# Substitutions in a minibinder against a bacterial YchJ-like protein

Target, a bacterial YchJ-like middle NTF2-like domain-containing protein: MSSLPPKICPCQPNSAQARRYVDCCQPIHADITRAERPEQLMRARYSAFCLSLADFLIDSWDPAHCPARADLEGAGPQWLALEILDSGQDADTGMVRFHATFFEQGKFQQLQELSRFHHDGHHWRYVDGDAEWHTLTPGRNSLCPCGSGKKIKRCCTA

Starting design, a 92-residue helical minibinder: MSEEEERRERALRVIEEMLRYIEEFVARGENSEESQEEFINELSRIARRGDPELRRQQAILAYMYWTGSISFQEFIEELTVALEKMREELEQ

Folding the sequences together gives this model.
């Protein structure tokens, strides 16, 4: 273990209101039962992808739907932003609708998903989701999808 | 017909629909990045009507393609193998 944890939680917007990792996803990464709502688990899973925390991803997955560990241990894309559009729960089932933006092969890409969650009596787990993937083509003078407040030509594509 | 048999028949229909869609796409010979990306999203929409194993297999392969871990050709090949295996298992 040699990398420093991020100051700002990866799941948070790039804004002054962004929560610190130690106050947001880190407690859940240390103890998954602290994810009391599907949204919290979704944020913790997103942050785990950003930080390559394969053990947490496996623990947070419904066992019947979990991919092989090898599929989770590779270098992932450069995740840039998470936007949660909706979330809810009814008894031991839950849902989260989100957009996750990443940069891969010189392009901004966005995963749009309606994710399903289940509480197994001990903690929430991700089950599966209805996903669509899109390549974003923002104009060069548009604000960067990463949320930095900079124009695209002066940010991730510079 | 039993509930189990009805579920099995629905699963087979979705698998066969996906296999036909793949065959038709390959036969057209289109290779633009845009057409390939829409093709993969359409397979995801078809898979939503399938059983959990089908949805998981399609979702994992789509993730690997979009995040750069496999090529489009590898996506096609691996998904086709998975679909044929699932069909074989359902047909006994």
């Amino acid at each position: 273990m040699s990398s420093l944890p991020p100051k700002i939680c990866p799941c948070q917007p790039n804004s002054a209101q962004a929560r610190r990792y130690v106050d947001c996803c880190q407690p859940i990464h240390a103890d998954i039962t602290r994810a009391e709502r599907p949204e919290q688990l979704m944020r913790a899973r997103y942050s785990a992808f950003c930080l390559s925390l394969a053990d947490f991803l496996i623990d947070s997955w419904d066992p019947a739907h979990c991919p092989a560990r090898a599929d989770l241990e590779g270098a992932g894309p450069q995740w840039l932003a998470l936007e949660i559009l909706d979330s809810g729960q009814d008894a031991d089932t839950g849902m989260v609708r989100f957009h996750a933006t990443f940069f891969e092969q010189g392009k901004f890409q966005q995963l749009q998903e309606l994710s399903r969650f289940h509480h197994d009596g001990h903690h929430w787990r991700y089950v599966d989701g209805d996903a669509e993937w899109h390549t974003l083509t923002p104009g060069r003078n548009s604000l960067c999808p990463c949320g930095s407040g900079k124009k695209i030509k002066r940010c991730c594509t510079a | 017909m039993s509930e189990e048999e009805e579920r099995r028949e629905r699963a087979l229909r979705v698998i066969e629909e996906m296999l036909r869609y793949i065959e038709e796409f390959v036969a057209r010979g289109e290779n633009s990045e845009e057409s390939q990306e829409e093709f993969i999203n359409e397979l995801s929409r078809i898979a939503r009507r399938g059983d959990p194993e089908l949805r998981r297999q399609q979702a994992i392969l789509a993730y690997m393609y979009w995040t750069g871990s496999i090529s489009f050709q590898e996506f096609i090949e691996e998904l086709t193998v998975a679909l044929e295996k699932m069909r074989e298992e359902l047909e006994q």

The site centred on the target's strand residues from Asp128 to Thr135, where several acidic side chains accompanied the large indole ring of Trp133. Further strand residues, including Lys107 and Gln109, and the loop residues His65, Pro67 and Pro77 extended the surface. The binder met it with helices 2 and 3. Helix 2 supplied salt bridges and hydrogen bonds, including several to the target's backbone, while helix 3 mostly supplied packing contacts.

Every structure and every effect on binding described here came from a computer model's assessment of the interface, and none was measured. Each variant was made from, and compared with, the best design up to that point, called the parent.

## 1. Met64→Lys

Met64, on binder helix 3, had no steady contact with the target. Its replacement by lysine was predicted to boost binding, and the variant became the parent.

Lys64 formed a salt bridge with Asp71, on a helix of the target. Methionine and lysine are both long and flexible, but only lysine ends in a positive charge, so the gain probably came from pairing with this carboxylate.

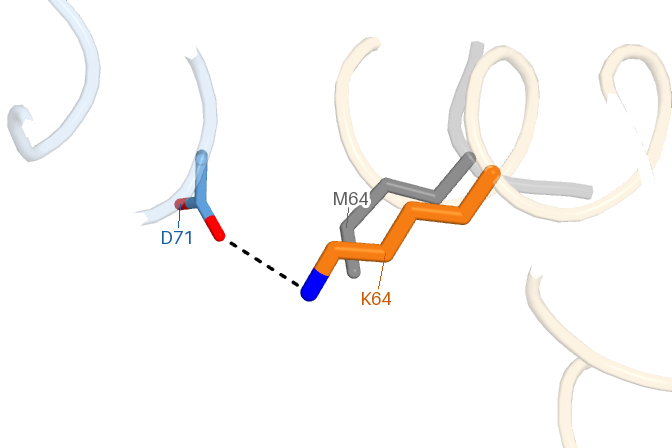
Met64→Lys beside target Asp71, with the old side chain in gray, the new one in orange and the target residue in blue. The close-ups each come from a single predicted structure, whose polar contacts are dashed; the text counts only contacts that most of the models share.

## 2. Arg48→Gly and Trp66→Met

Arg48, on binder helix 2, packed against target Asp130, formed salt bridges with Asp130 and Glu132, and hydrogen-bonded to the backbone of Ala131. Trp66, on helix 3, lay against the target's Gln109, Trp133 and His134. The double substitution was a far poorer predicted binder and was discarded.

The complex could not be modelled with confidence, so no new contacts could be assigned. Glycine offers none of arginine's side-chain interactions and tends to destabilize helices, while methionine covers less surface than tryptophan. This variant alone could not apportion the loss between them.

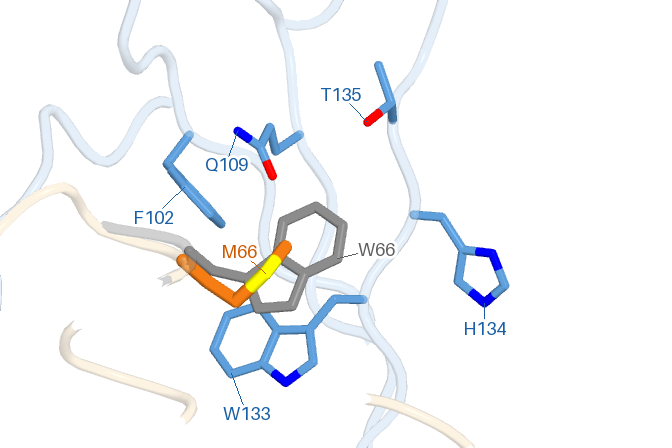
Trp66→Met with target Phe102, Gln109, Trp133, His134 and Thr135.

## 3. Glu37→Ile and Trp66→Met

Glu37, on binder helix 2, hydrogen-bonded to target Thr135, and Trp66 again started from its contacts with Gln109, Trp133 and His134. This pair came out ahead in the prediction, and both substitutions were carried forward.

Ile37 gave up the hydrogen bond and packed against target Trp133, while Met66 retained only the Trp133 contact. Elsewhere, binder Tyr63 gained a contact with target Trp79, and Arg48 lost its salt bridge to Glu132. A more hydrophobic surround for the Trp133 ring may explain the improvement, although neither substitution was tested alone. Since Met66 was acceptable here, Arg48→Gly became the likelier cause of the loss in variant 2.

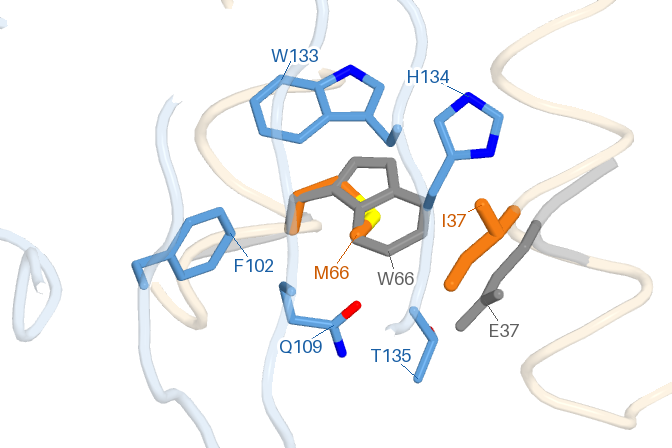
Trp66→Met and Glu37→Ile with target Phe102, Gln109, Trp133, His134 and Thr135.

## 4. Arg28→Ala and Ile60→Val

Arg28, on binder helix 1, made no lasting target contact, whereas Ile60, on helix 3, rested against the target's Pro67 and Asp71. Predicted affinity was essentially unchanged, and the parent was kept.

Ala28 likewise stayed out of the interface, and Val60 touched the same two residues as isoleucine had. Valine is also branched and nonpolar, and being one carbon smaller apparently mattered little here.

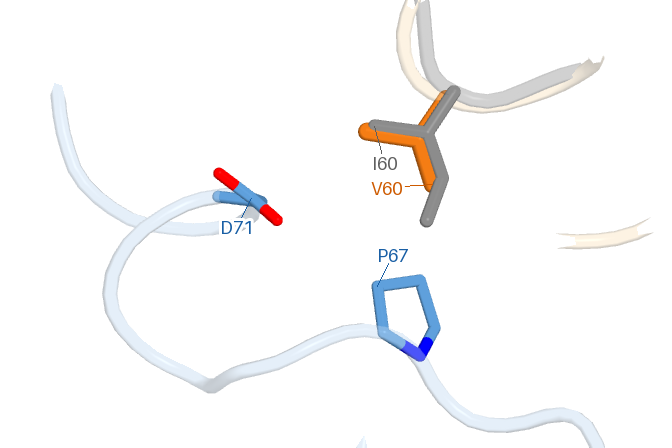
Ile60→Val beside target Pro67 and Asp71.

## 5. Glu74→Gln

Glu74 sat on binder helix 4 without a consistent partner on the target. The glutamine variant was about level with the parent by the score and was not adopted.

Gln74 found no partner either. The substitution removed a negative charge while preserving shape, presumably too far from the target to matter.

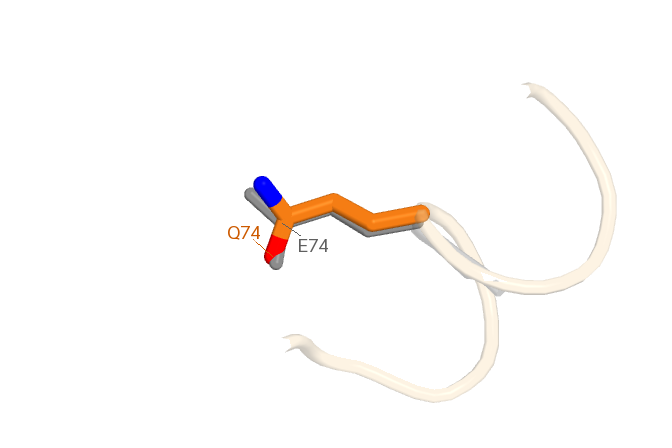
Glu74→Gln, with no target residue near enough to be drawn.

## 6. Glu6→Arg and Glu34→Ala

Neither Glu6, on binder helix 1, nor Glu34, on helix 2, engaged the target steadily. Replacing both left predicted binding much as it was, so the parent stood.

Arg6 and Ala34 also lacked regular contacts. Together they made the binder more positive, which might have been expected to suit an acidic site. The result suggested that overall charge mattered less than placing a charge beside a specific partner.

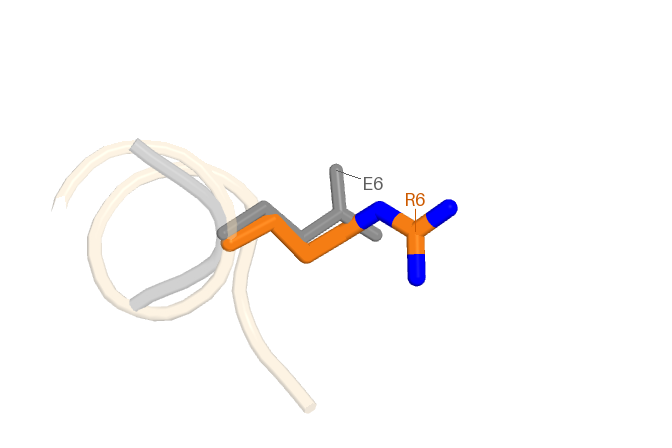
Glu6→Arg, with no target residue within drawing range.

## 7. Asp51→Asn

Asp51 lay in the binder loop between helices 2 and 3 and had no persistent target contact. With asparagine there, predicted affinity neither rose nor fell appreciably, and the substitution was dropped.

Asn51 did not engage the target. The similarly sized amide seemed an adequate stand-in for the carboxylate in this loop.

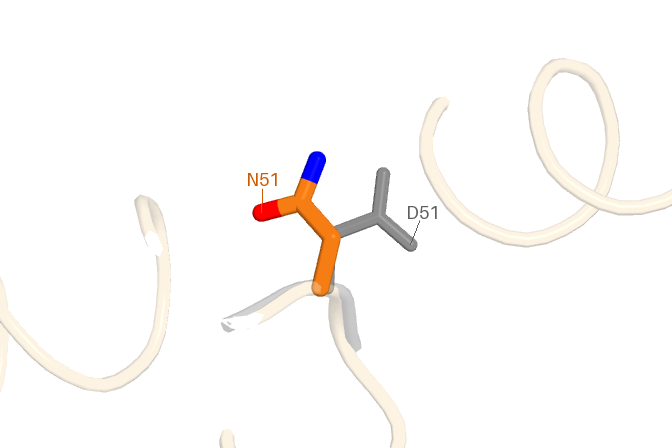
Asp51→Asn, with no target residue close enough to appear.

## 8. Ile37→Ala and Tyr63→Phe

Binder Ile37 packed against target Trp133, and Tyr63, on helix 3, against both Trp79 and Trp133. The two substitutions together were predicted to diminish binding, and the parent was retained.

Ala37 only grazed Trp133, whereas Phe63 kept both aromatic contacts. The simplest reading was that alanine was too short to cover the indole, in keeping with the proposed role of Ile37. A cost from losing the tyrosine hydroxyl could not be excluded.

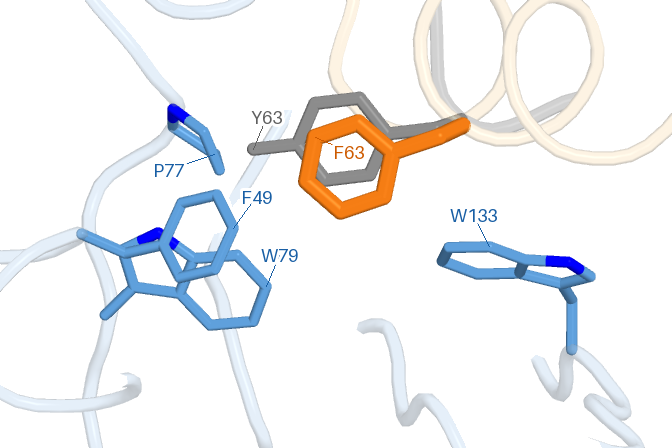
Tyr63→Phe among target Phe49, Pro77, Trp79 and Trp133.

## 9. Asn41→Phe and Pro52→Gln

Asn41, on binder helix 2, lay against target Glu132 and hydrogen-bonded to the backbone of Trp133. Pro52, at the start of helix 3, touched target His65. Predicted affinity fell sharply, and the variant was set aside.

No reliable binding arrangement emerged. Phenylalanine cannot reproduce the hydrogen bond of an asparagine side chain, and its ring may have crowded the target strand. Losing proline could also have loosened the start of helix 3 or its fit against His65. Either substitution, or both, could have been responsible.

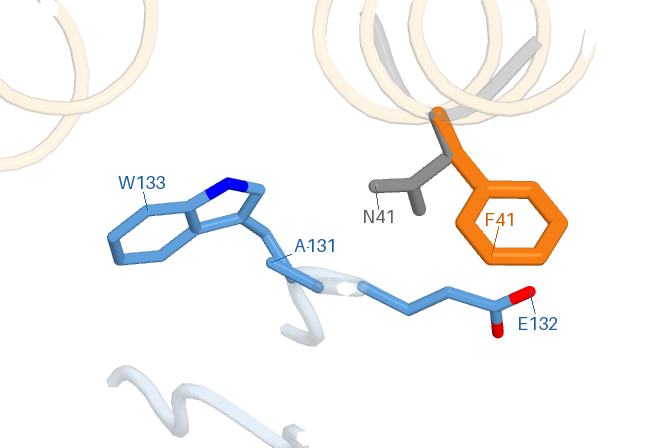
Asn41→Phe laid onto the parent's pose, beside target Ala131, Glu132 and Trp133.

## 10. Ile40→Val and Arg55→Lys

Ile40, on binder helix 2, only brushed target Trp133, while Arg55, on helix 3, formed a salt bridge with target Asp128. The variant was a comparable predicted binder and did not replace the parent.

Val40 remained at the fringe of Trp133, and Lys55 preserved the salt bridge. Asp128 appeared to accept either positively charged group.

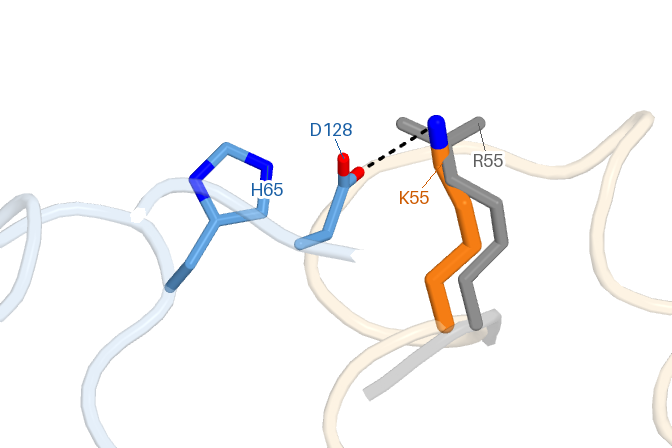
Arg55→Lys with target His65 and Asp128.

## 11. Ile40→Val

Here binder Ile40, with its glancing contact to target Trp133, was shortened on its own. The prediction showed no clear difference, and isoleucine stayed.

Val40 made the same marginal contact. Position 40 probably contributed too little packing for one carbon to count, and this result implied that Arg55→Lys had also been close to neutral.

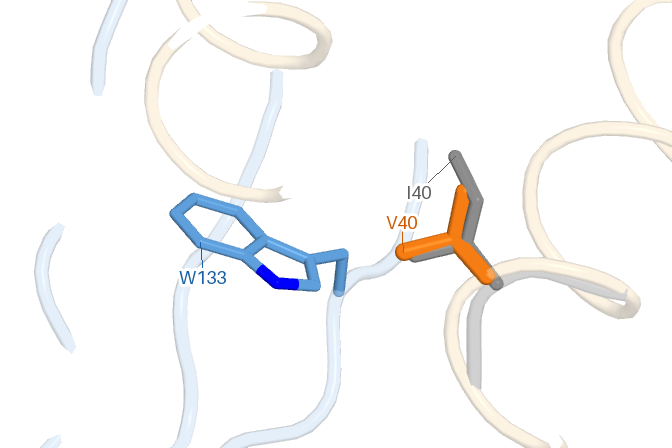
Ile40→Val near target Trp133.

## 12. Ile60→Val

Binder Ile60, which packed against target Pro67 and Asp71, was now replaced without an accompanying substitution. The variant was neither superior nor inferior by the score, and the parent remained.

Val60 again held both contacts. This supported reading variant 4 as two neutral substitutions, with no need to suppose that opposing effects had cancelled.

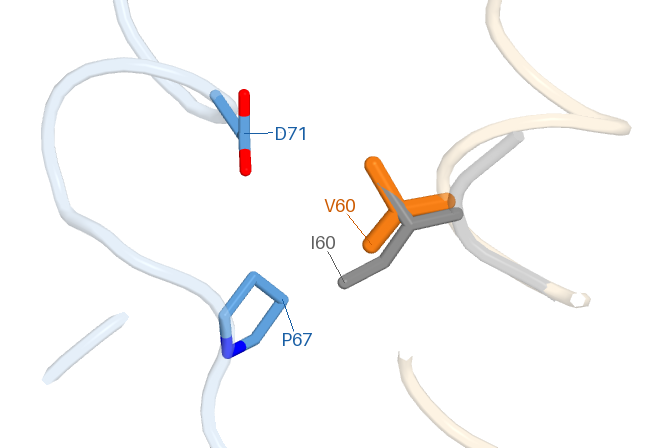
Ile60→Val alone, against target Pro67 and Asp71.

## 13. Phe39→Leu

Phe39 belonged to binder helix 2 but had no regular contact with the target. Leucine left predicted affinity about the same and was not carried forward.

Leu39 stayed clear of the target too. Any structural role of the ring within the binder was seemingly met well enough by another hydrophobic side chain.

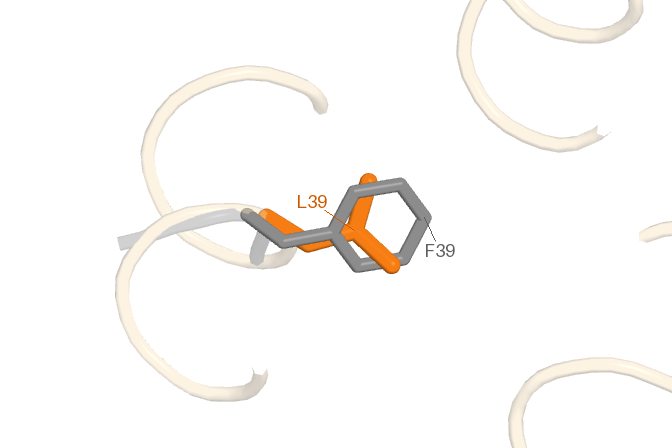
Phe39→Leu, with no target residue near enough to be shown.

## 14. Ala59→Trp and Ile60→Val

On binder helix 3, Ala59 made no steady target contact, and its neighbour Ile60 touched target Pro67 and Asp71. The pair finished roughly even with the parent in the prediction and was not kept.

Trp59 packed against target Trp61 and hydrogen-bonded to target Glu113, while Val60 maintained its usual contacts. Since valine alone had been neutral, the tryptophan apparently brought no net benefit despite its new interactions. The contacts did not explain why.

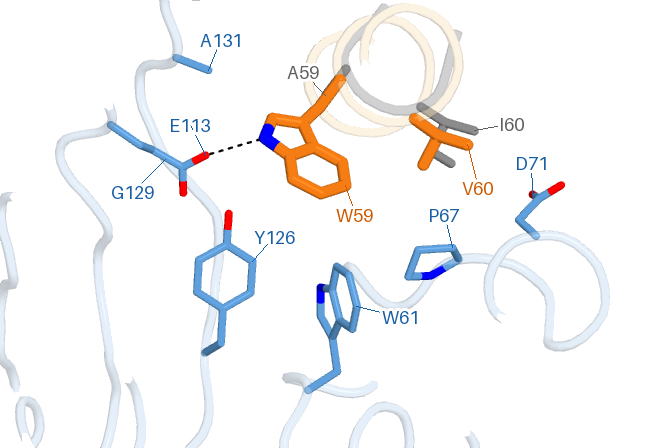
Ala59→Trp and Ile60→Val with target residues including Trp61, Pro67, Asp71 and Glu113.

## 15. Glu33→Asp and Ile60→Val

Glu33, on binder helix 2, both packed against target Lys107 and formed a salt bridge with it. Ile60 lay against target Pro67 and Asp71. Predicted binding hardly moved, and the parent was retained.

The shorter Asp33 lost the packing but kept the salt bridge, and Val60 behaved as before. The flexible lysine could probably reach either carboxylate.

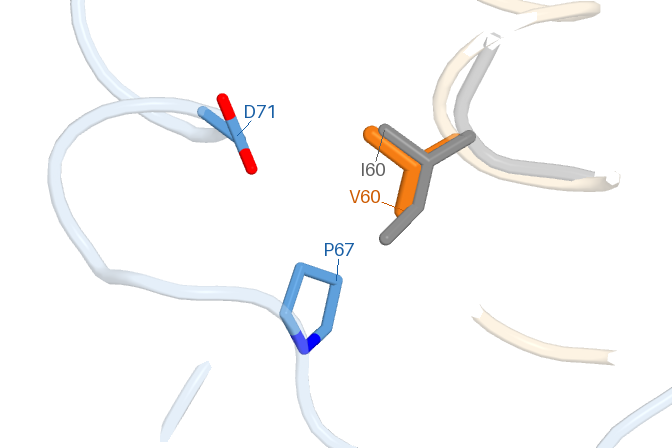
Ile60→Val, from the variant also carrying Glu33→Asp, beside target Pro67 and Asp71.

## The final design

The best design was variant 3, carrying Glu37→Ile, Met64→Lys and Trp66→Met. It was a far better predicted binder than the starting design, and its interface was modelled with confidence.

Final sequence: MSEEEERRERALRVIEEMLRYIEEFVARGENSEESQIEFINELSRIARRGDPELRRQQAILAYKYMTGSISFQEFIEELTVALEKMREELEQ

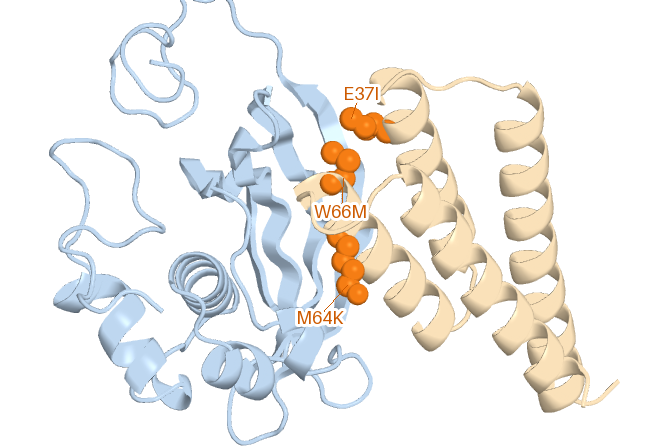
The final complex, with the target in pale blue, the binder in pale orange and the side chains that differ from the start as orange spheres.

## What the target wants from a binder

The predictions favored hydrophobic coverage of target Trp133, supplied by binder Ile37, Tyr63 and Met66, with Tyr63 also reaching Trp79. Around this patch they favored charges with specific partners. Lys64, opposite target Asp71, was the one gain traced to a single substitution. Binder Arg45 paired with Glu132 and Arg48 with Asp130, while either arginine or lysine at 55 served Asp128, and either acid at 33 served Lys107.

Binder Asn41, Ser44 and Arg48 hydrogen-bonded to the target backbone at Trp133 and Ala131, which argued for keeping their polar side chains. Along helix 3, Pro52 and Arg56 packed against target His65, isoleucine or valine at 60 against Pro67 and Asp71, and Thr67 against Pro77 and Phe102.

The predictions disfavored variants that stripped the side chain from position 48, put a bulky ring at 41 while removing Pro52, or shrank Ile37 while removing the Tyr63 hydroxyl. Each of these warnings rested on a double substitution. Charge changes away from the interface and extra bulk at position 59 offered no predicted advantage.